# Reading a minibinder's interface with the GrgA ketoreductase domain

The starting design is a 65-residue minibinder that lays a long helix across a largely hydrophobic surface and pairs its second strand with a target strand. The target is the ketoreductase domain of the reducing polyketide synthase GrgA from Penicillium sp. Every structure and binding effect described here is computed, not measured.

Target sequence: TYLLCGMTGDLGISVCLWMVENGARNVVLTSRNPNISPSVLNYLSHKGATVRPMAVDITNMDSLRSAYNDIKSSMPPVGGVMNAAMVLRDRLFHHLPWEDFAAVLGPKMVGSKNLDELFGNEQLDFFVCFSSTTSIVGSIGQSAYAAANHYMASLVQQRLQRGLAGSVIHIAIL

Starting design: MSRKERRRRRQRRQNRAVRLIAEAVADFLREEGEDFGFTDVELIEIELEDDDGDILYIYEIILTR

Co-folded model of the target and the binder:
């Protein structure tokens, strides 16, 4: 089973379809209020996969743990995790003021920490954290490398030090 | 065989899956980017090795207007 957090929009559905076409048979897509078209879910089912949308708030550990226990009892073991809850869609496609960006970023960091804590020392094939902010490559000095990128890199680095999977996919506007 | 070598081998294997995921995301953004005025999508792999020999793979997907 693959757990795709914060991925019930077009990006998440595209990744899910790609995973199913490449052999994934069980995928869980989560967000606080999932709204996935039944026609999309039916299409994925015709590809031979079980795709399950779940309402989950990853910043609420009780919500996250309850969903995980449900998955454990009803689906094959989780073999990989993606978290796109750090992706700020308005930042990617619109100019979001910095103060609004900072106010949203803190709670999303909590969700990433909760996912790491939830899986503890479980071996996963991947644990991918998505981040969106100004490009690292296009930066002059430190201005584009926000505190969020530092937090995500630190979280992933700590997982690697424990012998666990961890990677970052950073989406940036140049 | 060292624990360090086994850990690096695991990291490389896990990165193969992540690279494919990053490529799929970049392809999605190329298709959607025209609607939002982006002219280019570039995928860059960044490999950071720490003092303990662990490799952190960072994929940066750069959207250009």
């Amino acid at each position: 089973t693959y757990l795709l957090c914060g991925m019930t929009g077009d990006l998440g559905i595209s990744v899910c379809l790609w995973m199913v076409e490449n052999g994934a048979r069980n995928v869980v897509l989560t967000s606080r209020n999932p709204n996935i078209s039944p026609s999309v879910l039916n299409y994925l089912s015709h590809k031979g996969a079980t795709v399950r949308p779940m309402a989950v708030d990853i910043t609420n550990m009780d919500s996250l743990r309850s969903a995980y226990n449900d998955i454990k009892s009803s689906m094959p073991p989780v073999g990989g995790v993606m978290n796109a809850a750090m992706v700020l869609r308005d930042r990617l496609f619109h100019h979001l003021p910095w103060e609004d960006f900072a106010a949203v970023l803190g709670p999303k960091m909590v969700g990433s920490k909760n996912l790491d804590e939830l899986f503890g020392n479980e071996q996963l094939d991947f644990f991918v954290c998505f981040s969106s902010t100004t490009s690292i490559v296009g930066s002059i000095g430190q201005s584009a490398y926000a505190a969020a990128n530092h937090y995500m890199a630190s979280l992933v680095q700590q997982r690697l030090q424990r012998g666990l999977a961890g990677s970052v996919i950073h989406i940036a506007i140049l | 065989m060292s624990r360090k070598e086994r850990r690096r081998r695991r990291q490389r294997r896990q990165n193969r899956a992540v690279r494919l995921i990053a490529e799929a995301v970049a392809d999605f953004l190329r298709e959607e980017g025209e609607d939002f005025g982006f002219t280019d999508v570039e995928l860059i792999e960044i490999e950071l090795e720490d003092d303990d020999g662990d490799i952190l793979y960072i994929y940066e997907i750069i959207l250009t207007r």

Mutations always refer to the binder. Each mutant is built on and compared with the running best, initially the starting design.

## The helix flank and the paired strand

Binder Gln11 grazes target Leu160, Gln14 hydrogen-bonds to target Leu124's backbone, and Phe36 rests on target Phe93. Is Gln11Asn + Gln14Arg + Phe36Tyr positive, negative or null for affinity?

Null, the prediction says. Arg14 adds hydrogen bonds to target Gln123 and Gly163, but Tyr36 and binder Phe38 leave Phe93, so gains and losses may cancel.

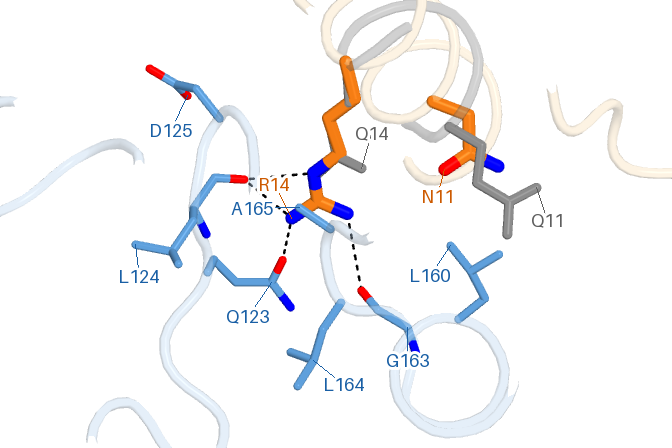
Gln14Arg and Gln11Asn (old side chains gray, new orange) near target Gln123, Leu124, Leu160 and Gly163 (blue). These views use one predicted model apiece and draw its polar contacts as dashes; a bond that most other predictions lack is treated as absent in the text.

Binder Leu48 has no lasting contact, while Tyr59 pairs its backbone with target Val168 and His170. Should you expect Leu48Glu + Tyr59His to leave binding intact or change it?

Expect it intact. His59 loses the Val168 bond but keeps the other and still leans on target Ile169, which apparently suffices.

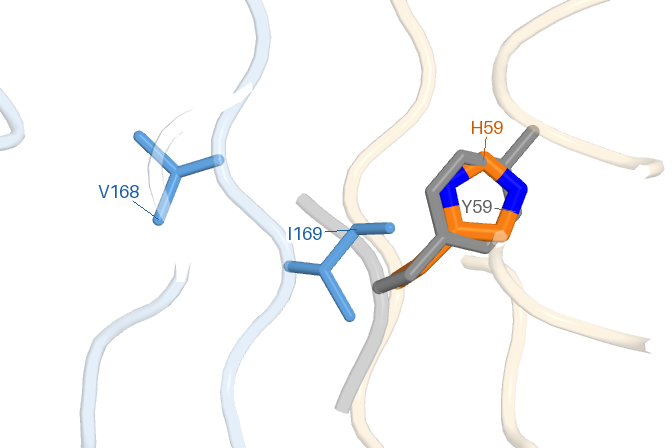
Tyr59His beside target Val168 and Ile169.

Does Gln11Met, replacing a glutamine that only brushes target Leu160, help or hurt?

Neither, as modelled. Met11 finds no stable partner, so its hydrophobic side chain probably has little to contribute.

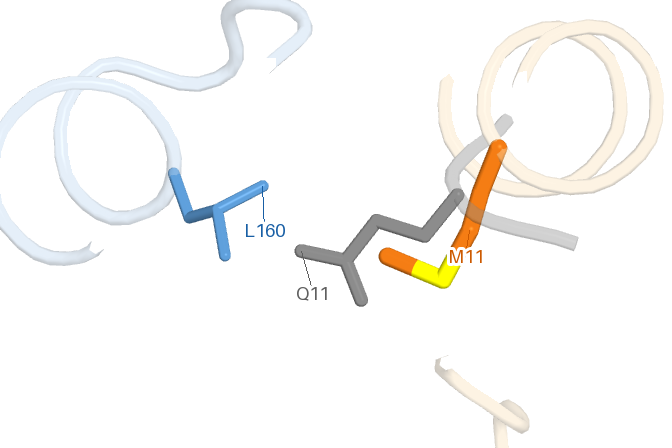
Gln11Met near target Leu160.

Binder Arg3 has no regular partner, Phe38 sits against target Phe93 and Ile173, and Tyr59 against target Ile169. Can you tell whether Arg3Asp + Phe38Ile + Tyr59His affects binding?

It seems to: predicted binding weakens. No reliable structure emerges. Since His59 was tolerated earlier, losing the Phe38 ring is a plausible cause, though it is not isolated.

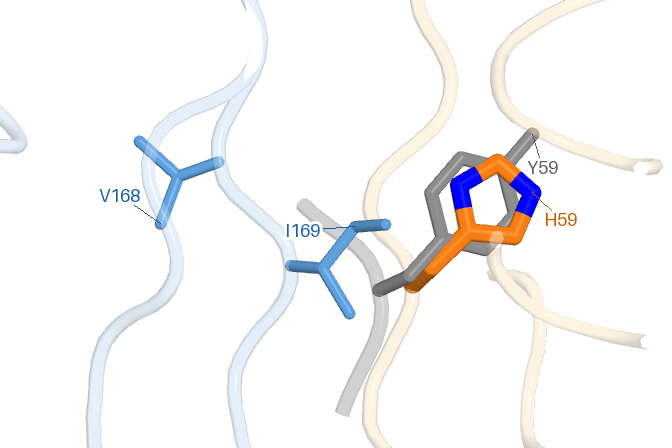
Tyr59His with target Val168 and Ile169.

Binder Tyr59 and Ile61 both touch target Ile169, Ile61 also meets target Ile171, and Ile62 meets target Leu174. Tyr59Met + Ile61Met + Ile62Lys: good idea or bad?

Bad idea; computed binding drops. The binder cannot be placed confidently. Flexible side chains may support the paired strand less well than aromatic and beta-branched ones.

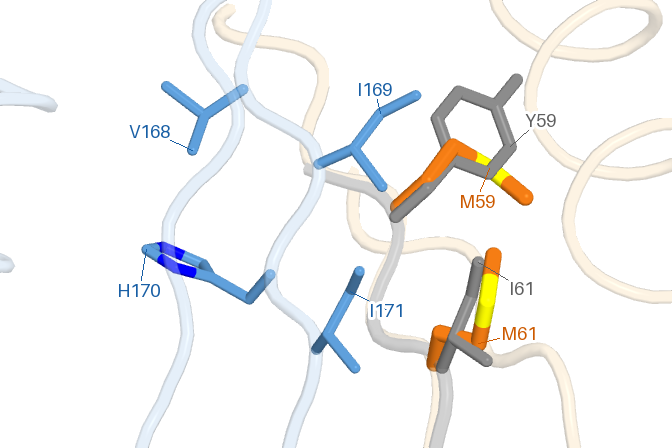
Ile61Met and Tyr59Met along target Val168 to Ile171.

Binder Arg7 skims target Leu160 and Gln161, Phe36 touches target Phe93, and Glu60 hydrogen-bonds to target Ile136's backbone. Would you rate Arg7Val + Phe36Leu + Glu60Val positive, negative or null?

Null, by prediction. Leu36 still reaches Phe93 and Val60 settles on target His170, suggesting that the lost hydrogen bond is replaceable.

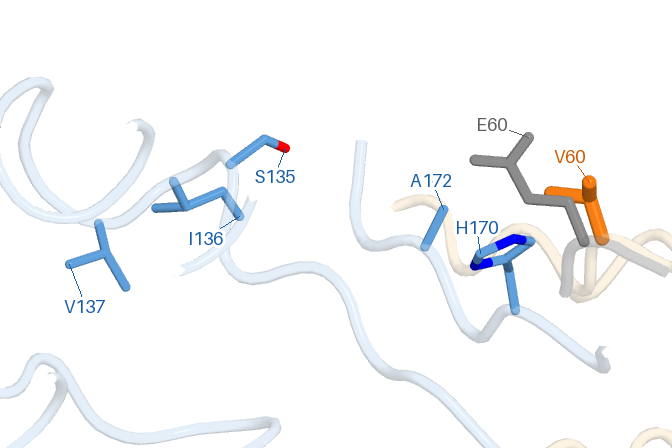
Glu60Val near target Ile136 and His170.

## The helix's hydrophobic face and its neighbors

Binder Phe28 covers target Asp10, Leu11 and Ser14, and Glu60 bonds to target Ile136. Should Phe28Leu + Glu60Leu preserve binding or change it?

Modelled binding is preserved. Leu28 contacts target Leu11, Ser14 and Val15, and Leu60 target His170, so a ring at position 28 appears optional.

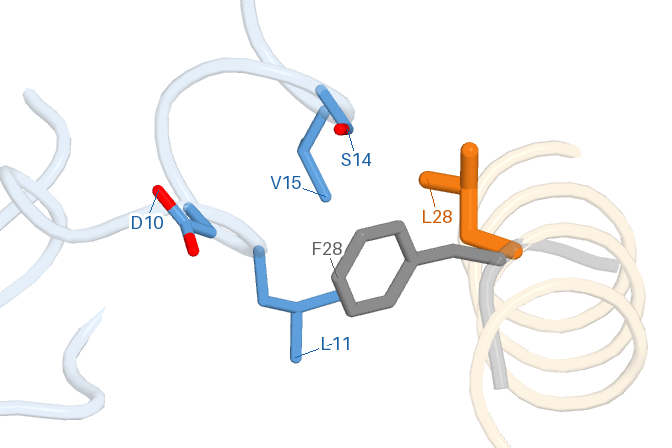
Phe28Leu among target Asp10, Leu11, Ser14 and Val15.

Binder Arg7 and Ile55 hardly reach target Leu160, whereas Ile61 nestles against target Ile169 and Ile171. Does Arg7Asn + Ile55His + Ile61Met help or hurt?

It is predicted to hurt, and leaves no trustworthy pose. Ile61Met now appears in two weakened mutants, which casts suspicion on it without isolating it.

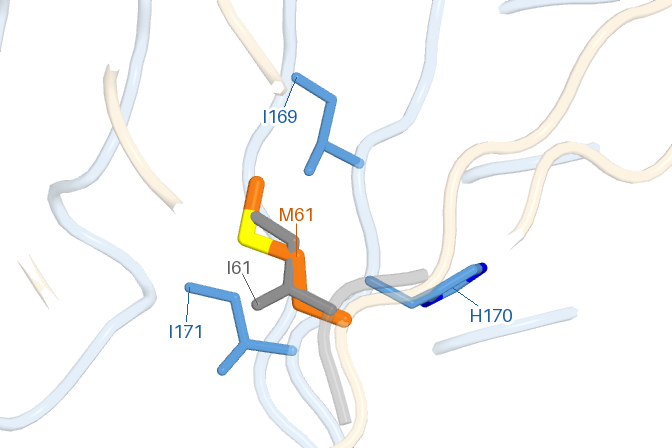
Ile61Met beside target Ile169, His170 and Ile171.

Binder Leu20 lies on target Trp18, while Asp54 and, faintly, Ile55 touch target Leu160. Does Leu20Trp + Asp54Leu + Ile55Tyr affect binding?

It doesn't appear to in the prediction. Trp20 keeps the same partner and Leu54 loses contact; the larger ring seems to find nothing extra.

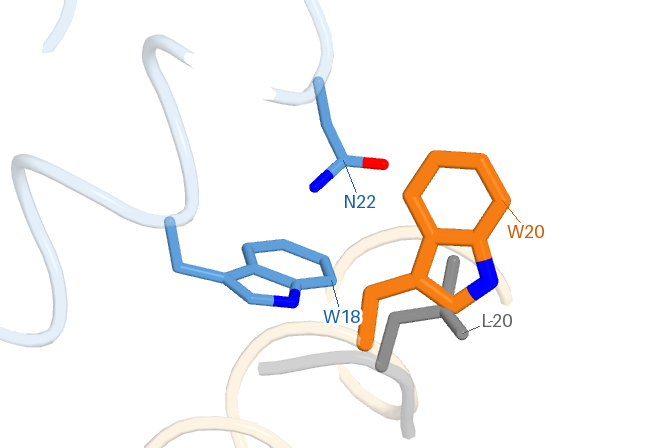
Leu20Trp near target Trp18 and Asn22.

Binder Gln14 bonds to target Leu124 and touches target Ala165. Gln14Arg alone: good idea or bad?

Neither, really; predicted binding holds steady. Arginine again adds hydrogen bonds to target Gln123 and Gly163, but these may only repay the cost of ordering it and removing its water.

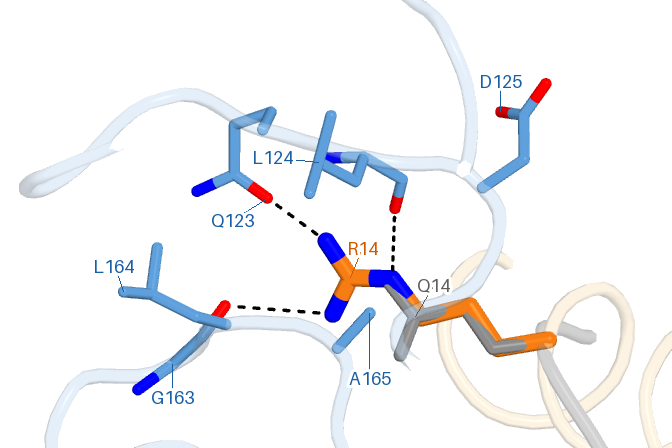
Gln14Arg among target Gln123, Leu124, Gly163 and Ala165.

Alongside that Gln14 bond, binder Val18 fits against target Val128 and Ser167, and Leu63 against target Ile173. Is Gln14Leu + Val18Tyr + Leu63Tyr positive, negative or null?

Strongly negative, as computed. Without a dependable structure the cause is uncertain, but leucine cannot make the side-chain hydrogen bond, and either tyrosine could crowd its site.

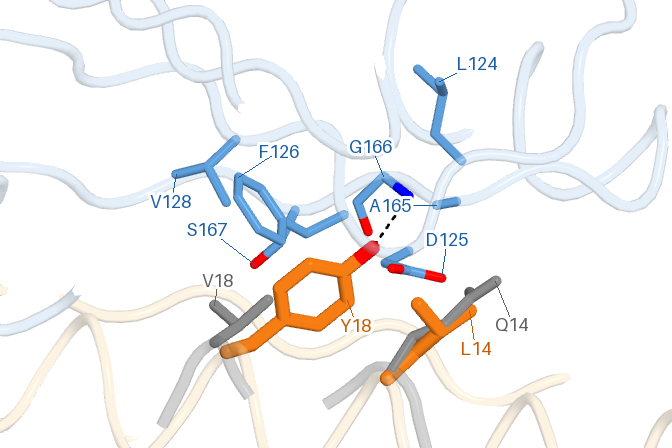
Val18Tyr and Gln14Leu near target Leu124, Val128, Ala165 and Ser167.

Binder Ala17 just reaches target Phe126, and Phe28 lies over target Asp10, Leu11 and Ser14. Should you expect Ala17Leu + Phe28Tyr to leave binding intact or change it?

Expect a slight change for the better; this becomes the running best. Leu17 now packs against Phe126, while Tyr28 keeps the old ring's partners. Added hydrophobic burial is a plausible reason, though neither mutation is tested alone.

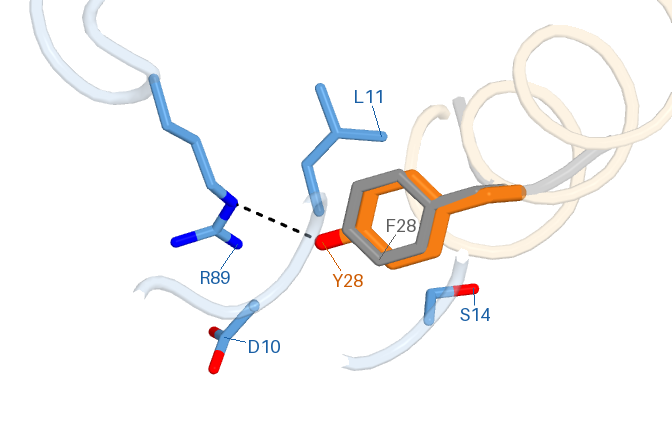
Phe28Tyr among target Asp10, Leu11, Ser14 and Arg89.

## The strand's end and the adjoining surfaces

Binder Ile62 rests on target Leu174. Does Ile62Thr help or hurt?

It helps predicted binding and joins the running best. Thr62 still touches Leu174, so the local contact doesn't explain the gain. Threonine keeps a strand-friendly branched shape while being more polar, and may subtly reseat the binder: Leu63 now reaches target Phe93, and Phe36 target His94.

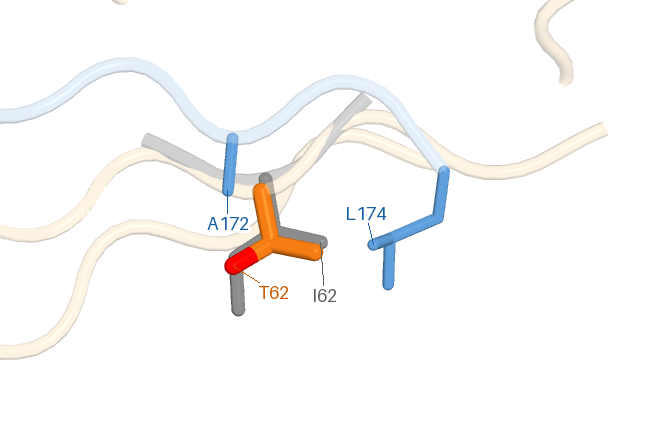
Ile62Thr beside target Ala172 and Leu174.

In this running best, Arg7 hydrogen-bonds to target Leu160's backbone, Val18 meets target Val128 and Ser167, and Thr64 meets target Leu174. Can you tell whether Arg7His + Val18Thr + Thr64Met affects binding?

It seems to: modelled binding weakens. His7 loses contact, Thr18 gains a hydrogen bond to Ser167, and Met64 stays on Leu174. The lost arginine bond or a hydroxyl in hydrophobic surroundings could be responsible.

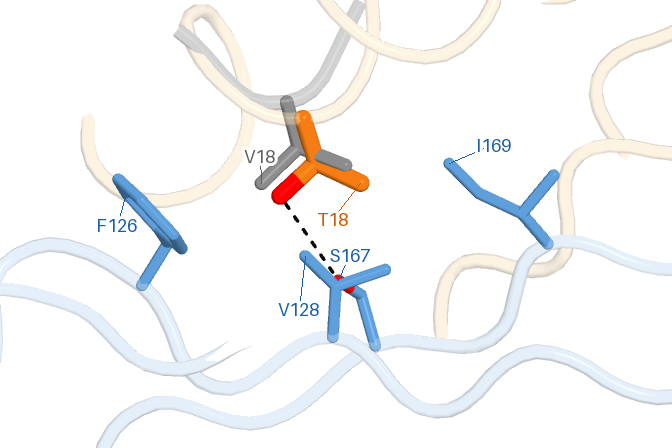
Val18Thr among target Phe126, Val128, Ser167 and Ile169.

Binder Leu63 touches target Phe93 and Ile173, and pairs its backbone with target Ala172 and Leu174. Leu63Ile: good idea or bad?

Bad idea; predicted binding drops. Ile63 keeps the pairing but trades Phe93 for target Ile171, and binder Phe38 leaves Ile173. Branching closer to the backbone probably disturbs this hydrophobic cluster.

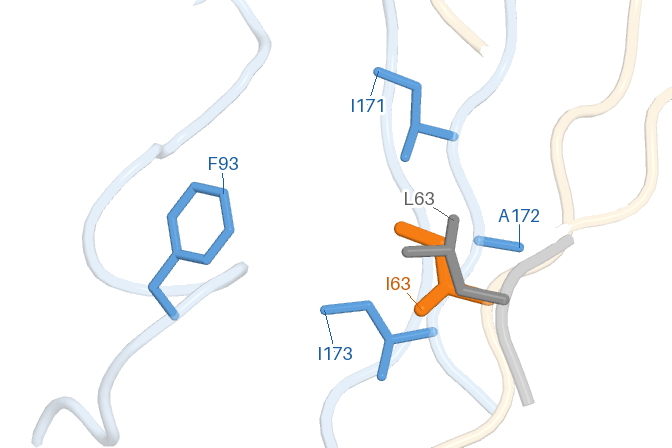
Leu63Ile among target Phe93, Ile171, Ala172 and Ile173.

## The hairpin and the rim

Binder Asp52 and Arg65 lack steady partners, while Tyr59 pairs with the target strand and touches its Ile169. Would you rate Asp52Gln + Tyr59His + Arg65Gln positive, negative or null?

Positive, the prediction says, and all three enter the running best. Gln52 contacts target Gln161, which also hydrogen-bonds to binder Asp50. His59 keeps tyrosine's contacts and Gln65 grazes target Leu174. A better-seated hairpin turn may contribute, but the credit cannot be divided.

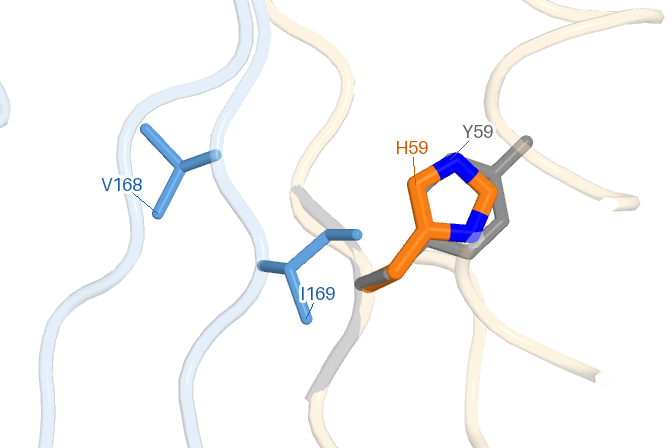
Tyr59His next to target Val168 and Ile169.

Binder Asp35 has no consistent contact, and Asp50 holds that bond to target Gln161. Should Asp35Arg + Asp50Gly leave binding intact or change it?

Computed binding stays about the same. Neither new residue engages the target, suggesting that the Asp50 bond is dispensable.

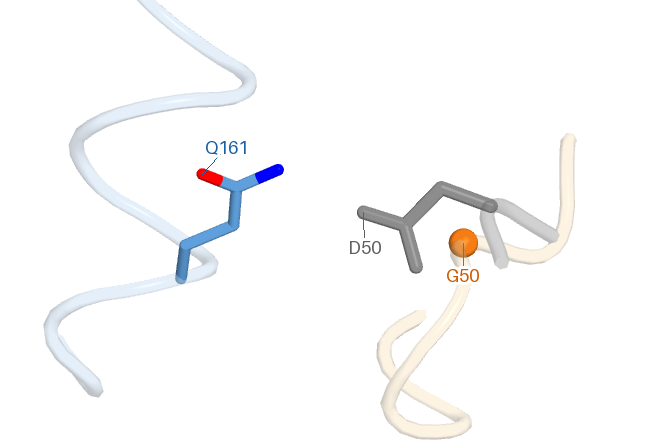
Asp50Gly near target Gln161.

Binder Glu45 and Leu48 make no lasting target contact, while Glu60 now rests on target His170. Does Glu45Val + Leu48Glu + Glu60Gln help or hurt?

It hurts, as modelled. Gln60 keeps His170, Glu48 brushes target Gln157, and Val45 finds no partner, which explains little. Farther away, binder Gln14 exchanges its bond to target Leu124 for one to target Gly166, so the effect may be indirect.

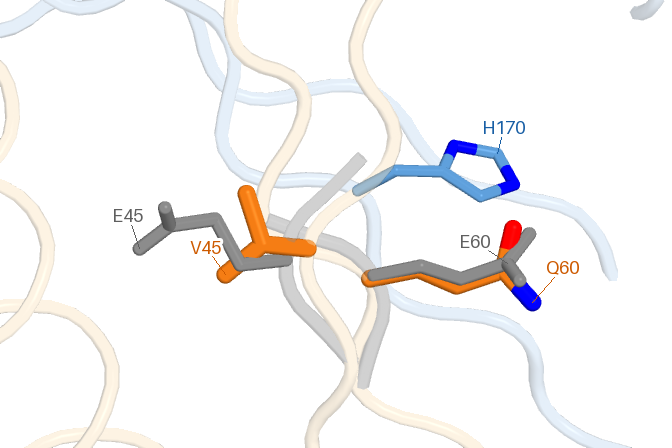
Glu60Gln and Glu45Val with target His170.

## The whole interface

The overall best carries Ala17Leu + Phe28Tyr + Asp52Gln + Tyr59His + Ile62Thr + Arg65Gln. It is predicted to bind far better than the start, with moderate confidence in the modelled interface.

Final design: MSRKERRRRRQRRQNRLVRLIAEAVADYLREEGEDFGFTDVELIEIELEDDQGDILYIHEITLTQ

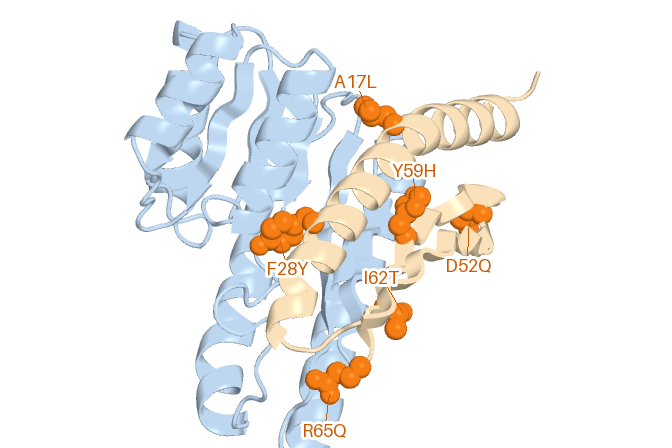
The final complex, with the target pale blue, the binder pale orange and side chains changed from the start as orange spheres.

The predictions favor a hydrophobic helix face, with binder positions 17, 18, 21 and 25 covering target Phe126, Val128, Trp18 and Phe130, and a sizeable side chain at 28 over target Leu11. They also favor backbone pairing from binder 57, 59, 61 and 63 along target Val168 to Leu174, with binder Phe38 and Leu63 gathered around target Phe93 and Ile173. Threonine is preferred to isoleucine at 62, and glutamines at 52 and 65 with histidine at 59 are favored as a set.

The clearest thing to avoid is isoleucine at binder 63. Less certainly, because they come in combinations, the predictions disfavor methionine at 61, isoleucine at 38, and bulky or polar replacements for Val18. Extra hydrogen bonds at the rim, like those of Arg14, need not raise predicted affinity.